# Tuning a Minibinder Against a DsbD N-Terminal Domain Protein

The target is a *Sphaerotilus* protein containing the N-terminal domain of the thiol:disulfide interchange protein DsbD. Its site combines a short hydrophobic helix, a proline-rich loop and neighboring strands.

Target sequence: MTITSPTGHHAIWGAMLFVVCGIHSQDLSAAEPGSVNALFGKKTVEPLPPEQAFQVSARLIDPGKINVLFTLKPDYYLYKDKVSLEIKGSPGVRLLRADYPAAITKQDKSFGPTQVYPKSFEVHGLIAGNEKNSSPITLVARYQGCFETLGVCYPPQTSEIKLNPVNGMASGKLPEKKQP

The starting binder, with 72 residues and two helices: PPSPSEEEERKAYLSFVDWFEKQYKEQLQAFLAEIRRSGPSPGQALDLLRAFKKKFEKRRERYRKYFRPPPQ

Predicted complex (target, then binder):
């Protein structure tokens, strides 16, 4: 039995032992779950699930054009260089290019000066080989971002959105946004 | 050497751990202050601390779904 080090395990237990030793004549009613549970019940800002923080939807405008909407909750941001789009699921159908909006520069604690999207944005894509395609295609969106308020960063995320071949009638995994 | 993706995943996980450990420390301090103020018996104080730690472990488990340790 080697309990020679006062480091590590004893720091937390030491604080607990100090508290226990200081309370010999107190009212037992203070031990009721309700009083301590009030401390547990305090609302704090917490990181959202990534599927709520970063929502991706897409629609085909026509067989050759796709709009991809990244909807971000307030104070969430995406790294520009971590956003990528790909089309799978039908031979010869591919994403030719994607037009990304301008980003801003942020001093990121993890990566230094970094280009980010600090709010919702839309990407406009051009598709080759889809004019006569009758099969569904899949948009694969990869992205990574953080919650600025807490400095909590999420691991890389992937969303797959199935798009049916009819003009303007296709919808992705996420619902289409209504126009205002 | 780890891929850029593995390094990014590691940094994301560490940012979560940093935030979560700060929350634990701050709320533990508030909890201990309330125990000192209310003065429960030693046995009751231990039970309350155990409940506090259990609730924080449940919170950590909810987040493991989104903030997983990177592979070795």
């Amino acid at each position: 039995m080697t309990i020679t080090s006062p480091t590590g395990h004893h720091a937390i237990w030491g604080a607990m032992l100090f508290v226990v030793c200081g309370i010999h004549s107190q009212d037992l009613s203070a031990a009721e779950p309700g009083s301590v549970n009030a401390l547990f019940g305090k609302k704090t800002v917490e990181p959202l699930p990534p599927e709520q923080a970063f929502q991706v939807s897409a629609r085909l405008i026509d067989p050759g054009k796709i709009n991809v909407l990244f909807t971000l909750k307030p104070d969430y941001y995406l790294y520009k260089d971590k956003v990528s789009l790909e089309i799978k699921g039908s031979p010869g159908v591919r994403l030719l290019r994607a037009d990304y909006p301008a980003a801003i520069t942020k001093q990121d604690k993890s990566f230094g000066p970094t280009q980010v999207y600090p709010k919702s944005f839309e990407v406009h894509g051009l598709i080759a080989g889809n004019e006569k395609n009758s099969s569904p295609i899949t948009l694969v969106a990869r992205y990574q971002g953080c919650f600025e308020t807490l400095g909590v960063c999420y691991p890389p995320q992937t969303s797959e959105i199935k798009l049916n071949p009819v003009n303007g009638m296709a919808s992705g995994k996420l619902p289409e946004k209504k126009q205002p | 050497p780890p891929s850029p993706s593995e390094e990014e995943e590691r940094k994301a996980y560490l940012s979560f751990v940093d935030w979560f450990e700060k929350q634990y420390k701050e709320q533990l301090q508030a909890f201990l202050a309330e125990i000192r103020r209310s003065g429960p018996s030693p046995g009751q104080a231990l039970d309350l601390l155990r409940a506090f730690k259990k609730k924080f472990e449940k919170r950590r488990e909810r987040y493991r779904k989104y903030f997983r340790p990177p592979p070795q």

On helix 1, binder Glu8 pairs with target Lys82, and binder Trp19 lies between the target's loop and strands. Helix 2 meets target Val36, Phe40 and Glu46. All structures and binding effects here are predictions, not measurements, and may be mistaken.

Each design mutates the parent, the best binder so far.

## 1. Ile35Phe, Ser38Tyr, Ser41Tyr, Gln44Phe

In the parent, Ser38 grazes target Ala30, and Gln44 grazes target Leu28 and Ala31; Ile35 and Ser41 lack steady partners. Making all four aromatic is expected to hurt binding. The binder shifts, with Tyr38 against target Met16 and Tyr41 meeting target His9 and His10, while neither phenylalanine engages. New contacts alone do not make a better design.

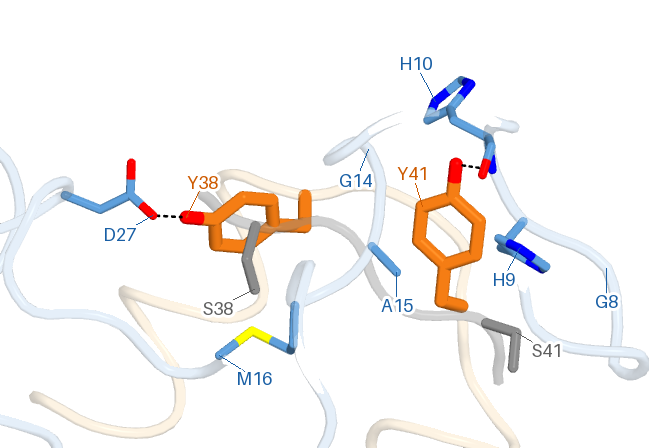
Ser38Tyr and Ser41Tyr near target His9, His10 and Met16, with old side chains gray, new ones orange and target residues blue. These views use one predicted model apiece and draw its polar contacts as dashes; the description keeps to bonds found in a majority of the models.

## 2. Trp19Glu, Ser38Ala, Pro40Phe, Leu46Ala

Trp19 rests against target Glu46, Pro47, Leu150 and Val152, whereas the other three residues make only glancing contact. These mutations are expected to hurt greatly, and no reliable binding arrangement emerges. Glutamate plausibly suits this largely nonpolar patch and its acidic neighbor poorly, though its effect is not isolated.

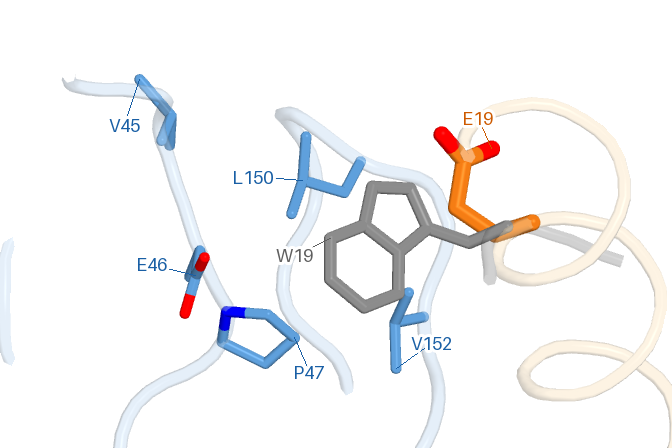
Trp19Glu beside target Glu46, Pro47, Leu150 and Val152.

## 3. Glu9Val, Arg36Ile, Leu49Ala, Ala51Tyr

Glu9 lies against target Pro155, Leu49 and Ala51 brush target Trp13 and Phe40 respectively, and Arg36 is unengaged. Together the changes are expected to hurt. Tyr51 meets target Val36 and hydrogen-bonds to target Asn37, but Trp19 loses target Glu46 and binder Glu34 loses target Leu39. Accommodating the larger ring may displace the binder.

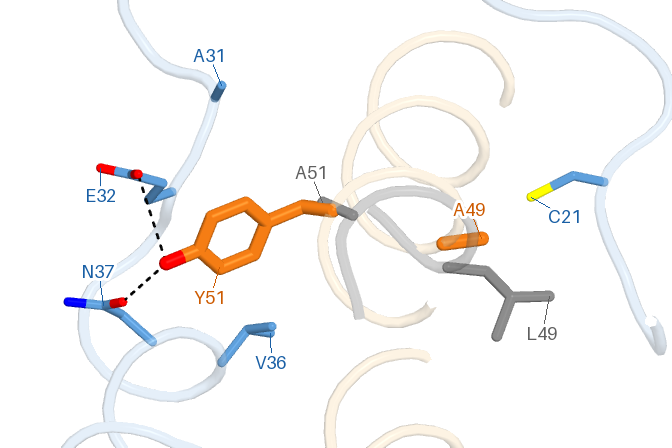
Ala51Tyr and Leu49Ala with target Ala31, Val36 and Asn37.

## 4. Pro40Phe, Pro69Gly

Both prolines occupy loops, where Pro40 skims target Ala31 and Pro69 has no lasting contact. Little change in binding is expected. Phe40 reaches target Leu28, but this peripheral contact apparently adds little.

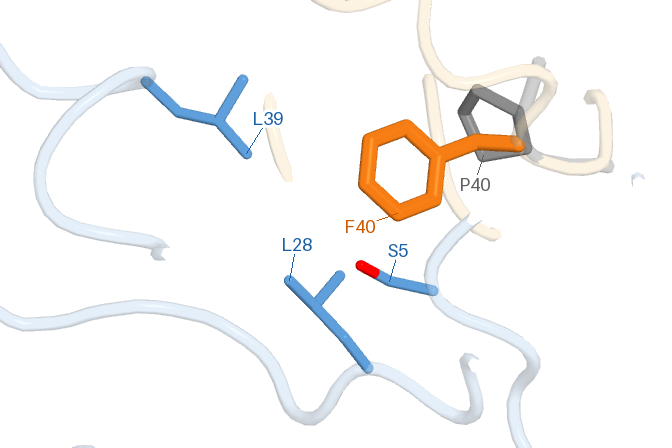
Pro40Phe with target Leu28 and Leu39.

## 5. Glu8Gln, Trp19Ala

Glu8 forms a salt bridge with target Lys82, and Trp19 covers the patch around target Pro47 and Val152. Replacing both is expected to hurt. The new side chains make only faint contact, and gains elsewhere, including a hydrogen bond from binder Gln23 to the backbone of target Val45, do not compensate. Lost charge, lost nonpolar surface or both could be responsible.

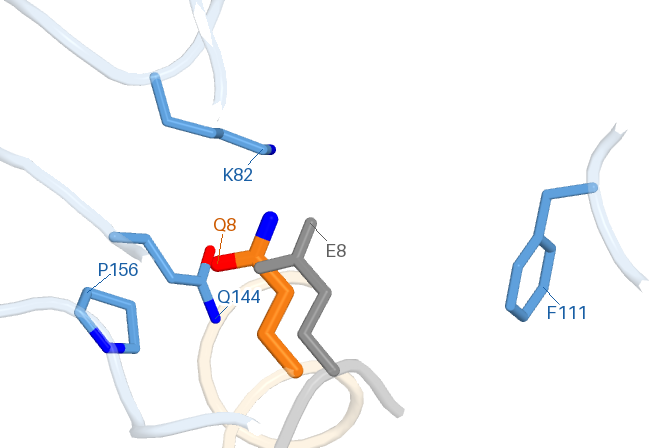
Glu8Gln near target Lys82 and Gln144.

## 6. Lys11Ser, Pro40Ile

Lys11 lightly touches target Phe111, as Pro40 does target Ala31. The pair of mutations is expected to be neutral. Neither replacement holds a contact, suggesting that the original ones contribute little.

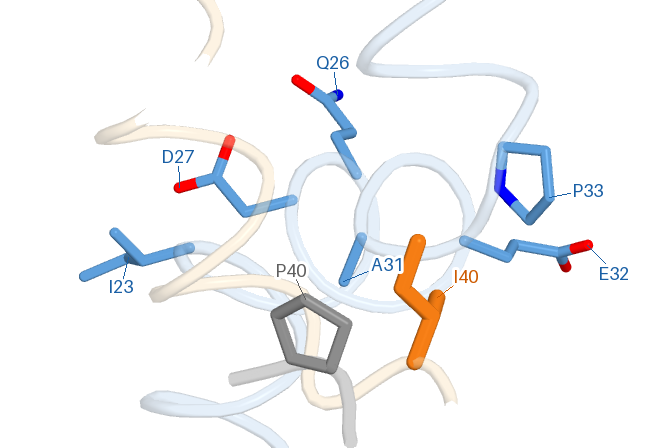
Pro40Ile with target Ala31, Glu32 and Pro33.

## 7. Phe16Ile, Phe31Gln

On helix 1, Phe16 grazes target Val152 and Phe31 sits against target Val36. This design is expected to hurt binding severely. Its placement on the target is too uncertain to assign contacts. Removing both rings may cost hydrophobic contact or loosen the binder's own core.

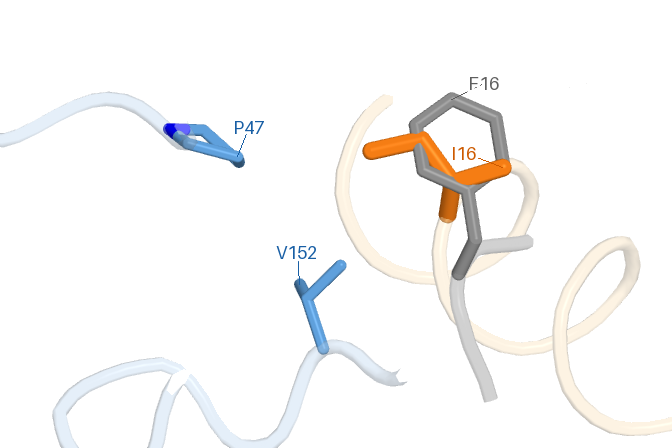
Phe16Ile near target Pro47 and Val152.

## 8. Leu46Val, Arg59Trp

Binder Leu46 skims target Met16, while Arg59 forms a salt bridge with target Glu46. Binding is expected to stay about the same. Trp59 lies against that glutamate and hydrogen-bonds to it, perhaps substituting for the charge pair. Elsewhere, binder Phe56 gains target Phe40 as binder Leu48 loses target Val36.

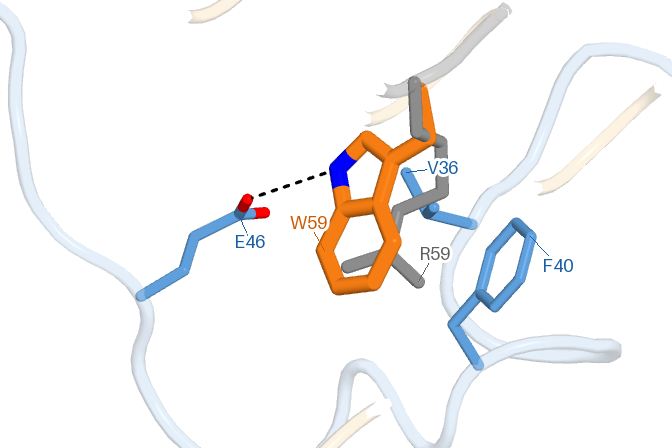
Arg59Trp with target Phe40 and Glu46.

## 9. Lys11Ile, Leu32Ser, Arg36Trp, Ser41Trp

Of these residues, only Lys11 reaches the target, brushing its Phe111. The mutations are expected neither to help nor to hurt. Ile11 settles against that ring, but the other three remain unengaged, which may explain why such large chemical changes are tolerated.

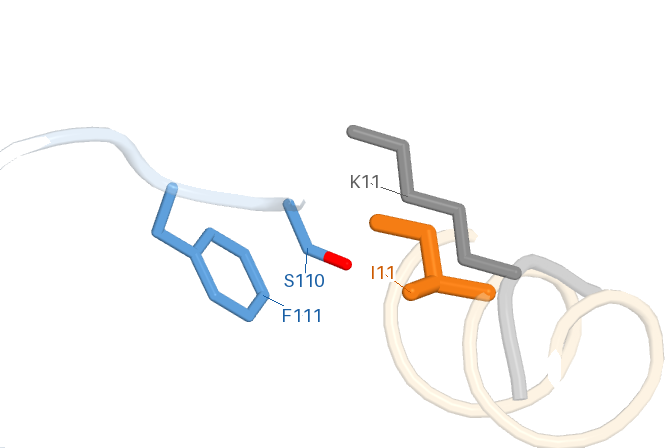
Lys11Ile beside target Ser110 and Phe111.

## 10. Trp19Phe, Leu49Phe, Phe52Gln, Arg59Met

Trp19 spans the patch around target Pro47, Leu49 grazes target Trp13, Phe52 meets target Phe40, and Arg59 pairs with target Glu46. The combination is expected to hurt greatly, and the modelled complex is unreliable. Shrinking one ring, replacing another with a polar group and removing a charge probably disturbs several anchors at once.

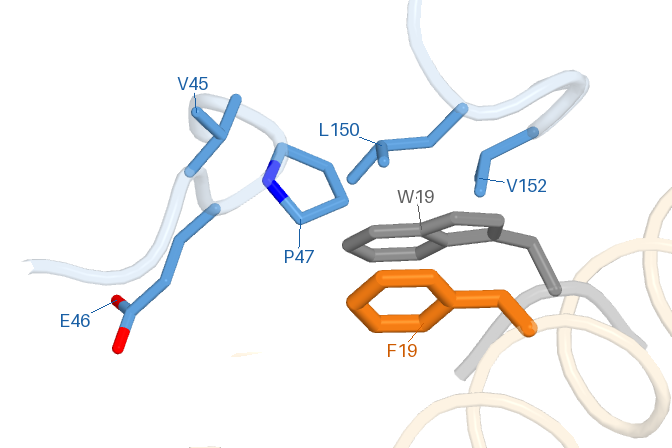
Trp19Phe with target Pro47, Leu150 and Val152.

## 11. Glu8Arg, Phe67Leu

Glu8 pairs with target Lys82, while Phe67, just beyond helix 2, nestles among target Pro47, Val152, Tyr154 and Pro155. These substitutions are expected to hurt. The binder sits differently, with Arg8 bridging to target Asp81 and Leu67 holding no steady contact. The new charge pair may not repay the loss of the ring.

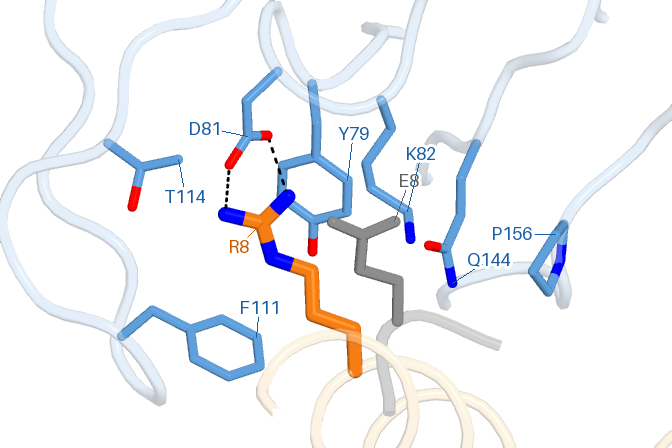
Glu8Arg among target Tyr79, Asp81, Lys82 and Phe111.

## 12. Gln44Phe, Leu48Gln, Phe52Leu, Tyr66Phe

Along helix 2, Gln44 skims target Leu28 and Ala31, Leu48 meets target Val36, Phe52 meets target Phe40, and Tyr66 covers target Pro49 and Pro50. No appreciable effect is expected. Phe66 keeps both prolines, suggesting that the ring suffices. Positions 44, 48 and 52 lose most or all contact, so the contacts do not explain this tolerance.

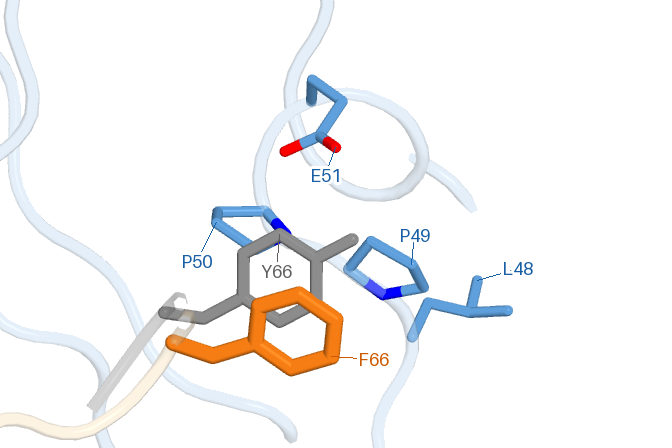
Tyr66Phe beside target Pro49, Pro50 and Glu51.

## 13. Ser38Ala, Gln44Val, Phe52Ile, Lys55Arg

Ser38 and Gln44 lightly touch the target loop around Ala30 and Ala31, while Phe52 and Lys55 lean on target Phe40. This set is expected to help, and it becomes the parent.

Val44 now sits against target Ala30 and Ala31, Ile52 and Arg55 retain target Phe40, and Ala38 grazes target Glu32 and Ser35. As the binder shifts, its Gln27 hydrogen-bonds to the backbone of target Leu39, although some contacts with target Val36 and Pro155 disappear. Compact, nonpolar valine plausibly suits the alanines, but no single mutation can take the credit.

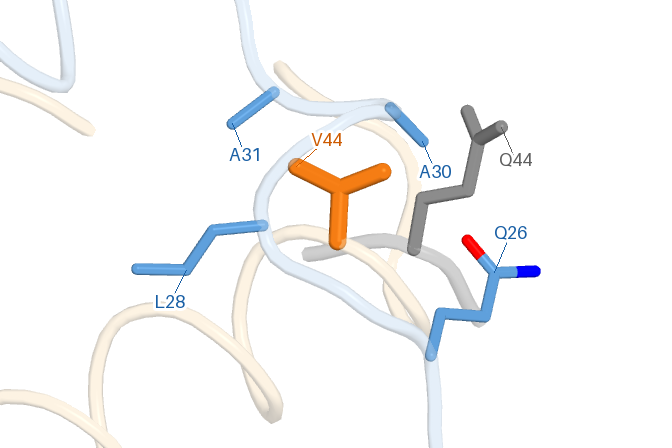
Gln44Val near target Leu28, Ala30 and Ala31.

## 14. Ser15Met, Trp19Phe, Gly43Leu, Tyr63Arg

In the new parent, Ser15 hydrogen-bonds to the backbone of target Cys153, and Tyr63 to target Glu46. Trp19 covers target Pro47, Leu150 and Val152, while Gly43 is unengaged. Changing all four is expected to hurt substantially. No dependable arrangement appears, possibly because methionine cannot replace serine's hydrogen bond and the aromatic surface around target Pro47 shrinks.

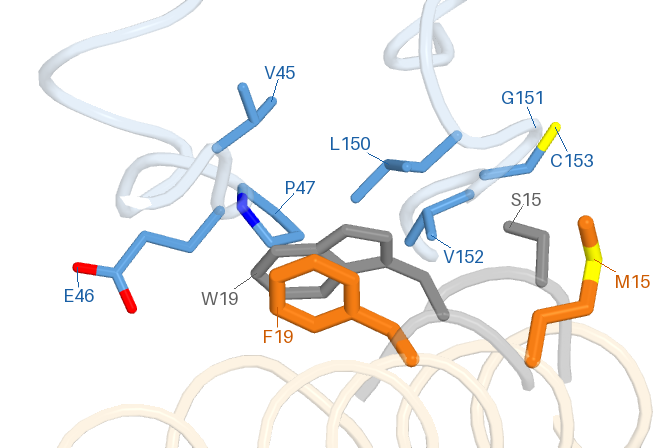
Trp19Phe and Ser15Met with target Pro47, Leu150, Val152 and Cys153.

## 15. Ser5Thr, Arg59Lys

Ser5 has no steady partner, and Arg59 pairs with target Glu46. These conservative mutations are expected to help, and both are carried forward.

Lys59 preserves the salt bridge, and Thr5 stays unengaged. The binder shifts so that its Tyr63 hydrogen-bonds to the backbone of target Pro47 and its Ala12 and Phe67 meet target Pro155, while helix 1 gives up contacts with target Ser110, Phe111 and Pro156. The mutated residues' own contacts do not explain the gain, which may come from this reseating.

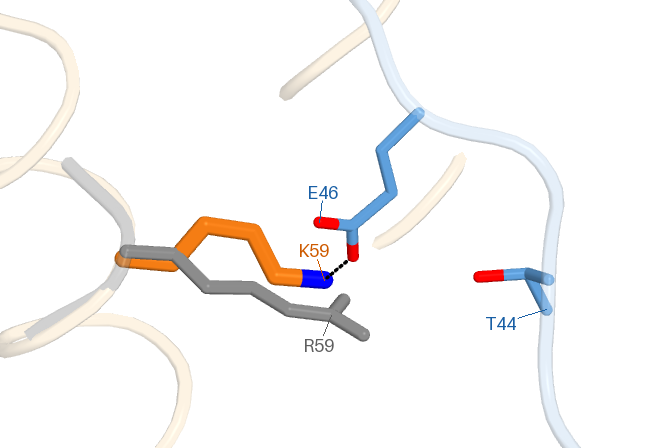
Arg59Lys beside target Thr44 and Glu46.

## 16. Ser15Trp, Glu34Tyr, Val44Ile, Lys59Tyr

Ser15 hydrogen-bonds to the backbone of target Cys153, and Glu34 to target Ser35. Val44 meets target Ala30 and Ala31, and Lys59 pairs with target Glu46. Enlarging all four is expected to hurt sharply, and the binder cannot be placed with confidence. Crowding and lost polar interactions are both plausible causes.

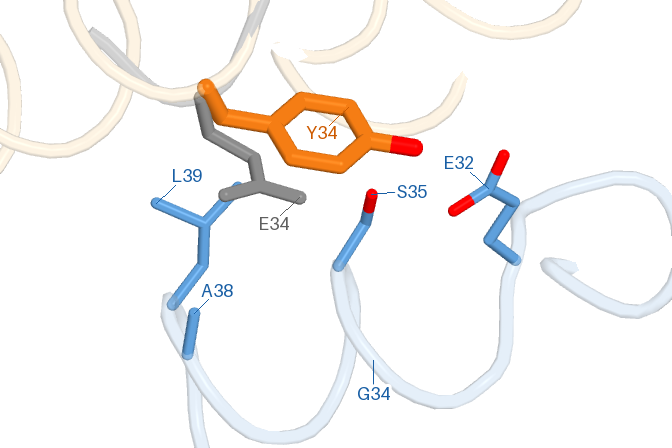
Glu34Tyr near target Ser35, Ala38 and Leu39.

## What the target wants

Design 15 is the best overall and is predicted to bind far better than the start. It carries Ser5Thr, Ser38Ala, Gln44Val, Phe52Ile, Lys55Arg and Arg59Lys.

Final sequence: PPSPTEEEERKAYLSFVDWFEKQYKEQLQAFLAEIRRAGPSPGVALDLLRAIKKRFEKKRERYRKYFRPPPQ

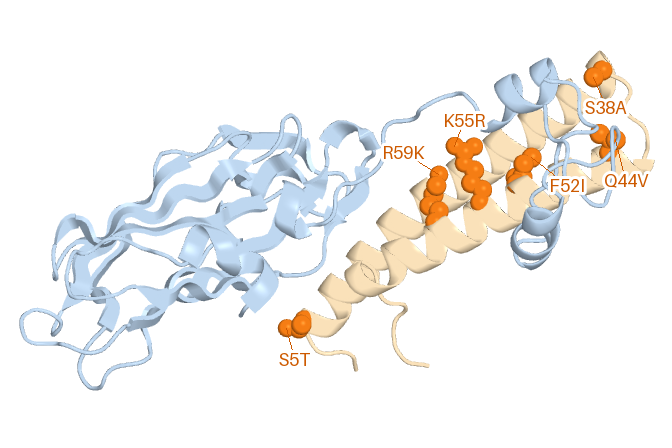
The final complex, with the target pale blue, the binder pale orange and side chains that differ from the start as orange spheres.

Because every design combines mutations, preferences at single positions are inferences. On helix 1, the predictions favor acidic Glu8 opposite target Lys82, small, polar Ser15 at the backbone of target Cys153, and broad Trp19 over target Pro47, Leu150 and Val152. Hydrophobic Phe31 and hydrogen-bonding Glu34 meet the target's short helix.

On helix 2, they favor compact, nonpolar Val44 against target Ala30 and Ala31, with Ile52 and the long side chain of Arg55 against target Phe40. Position 59 suits a partner for target Glu46, with lysine in the best design and tryptophan tolerated. The binder's aromatic Tyr63, Tyr66 and Phe67 cover the target's prolines.

The predictions disfavor designs that replace Trp19, enlarge Ser15, remove the negative charge at position 8 or strip the rings from positions 31 and 67. Extra aromatic bulk at the margins brings no expected benefit. They favor modest changes in shape that preserve the central rings, hydrogen bonds and charge pairs.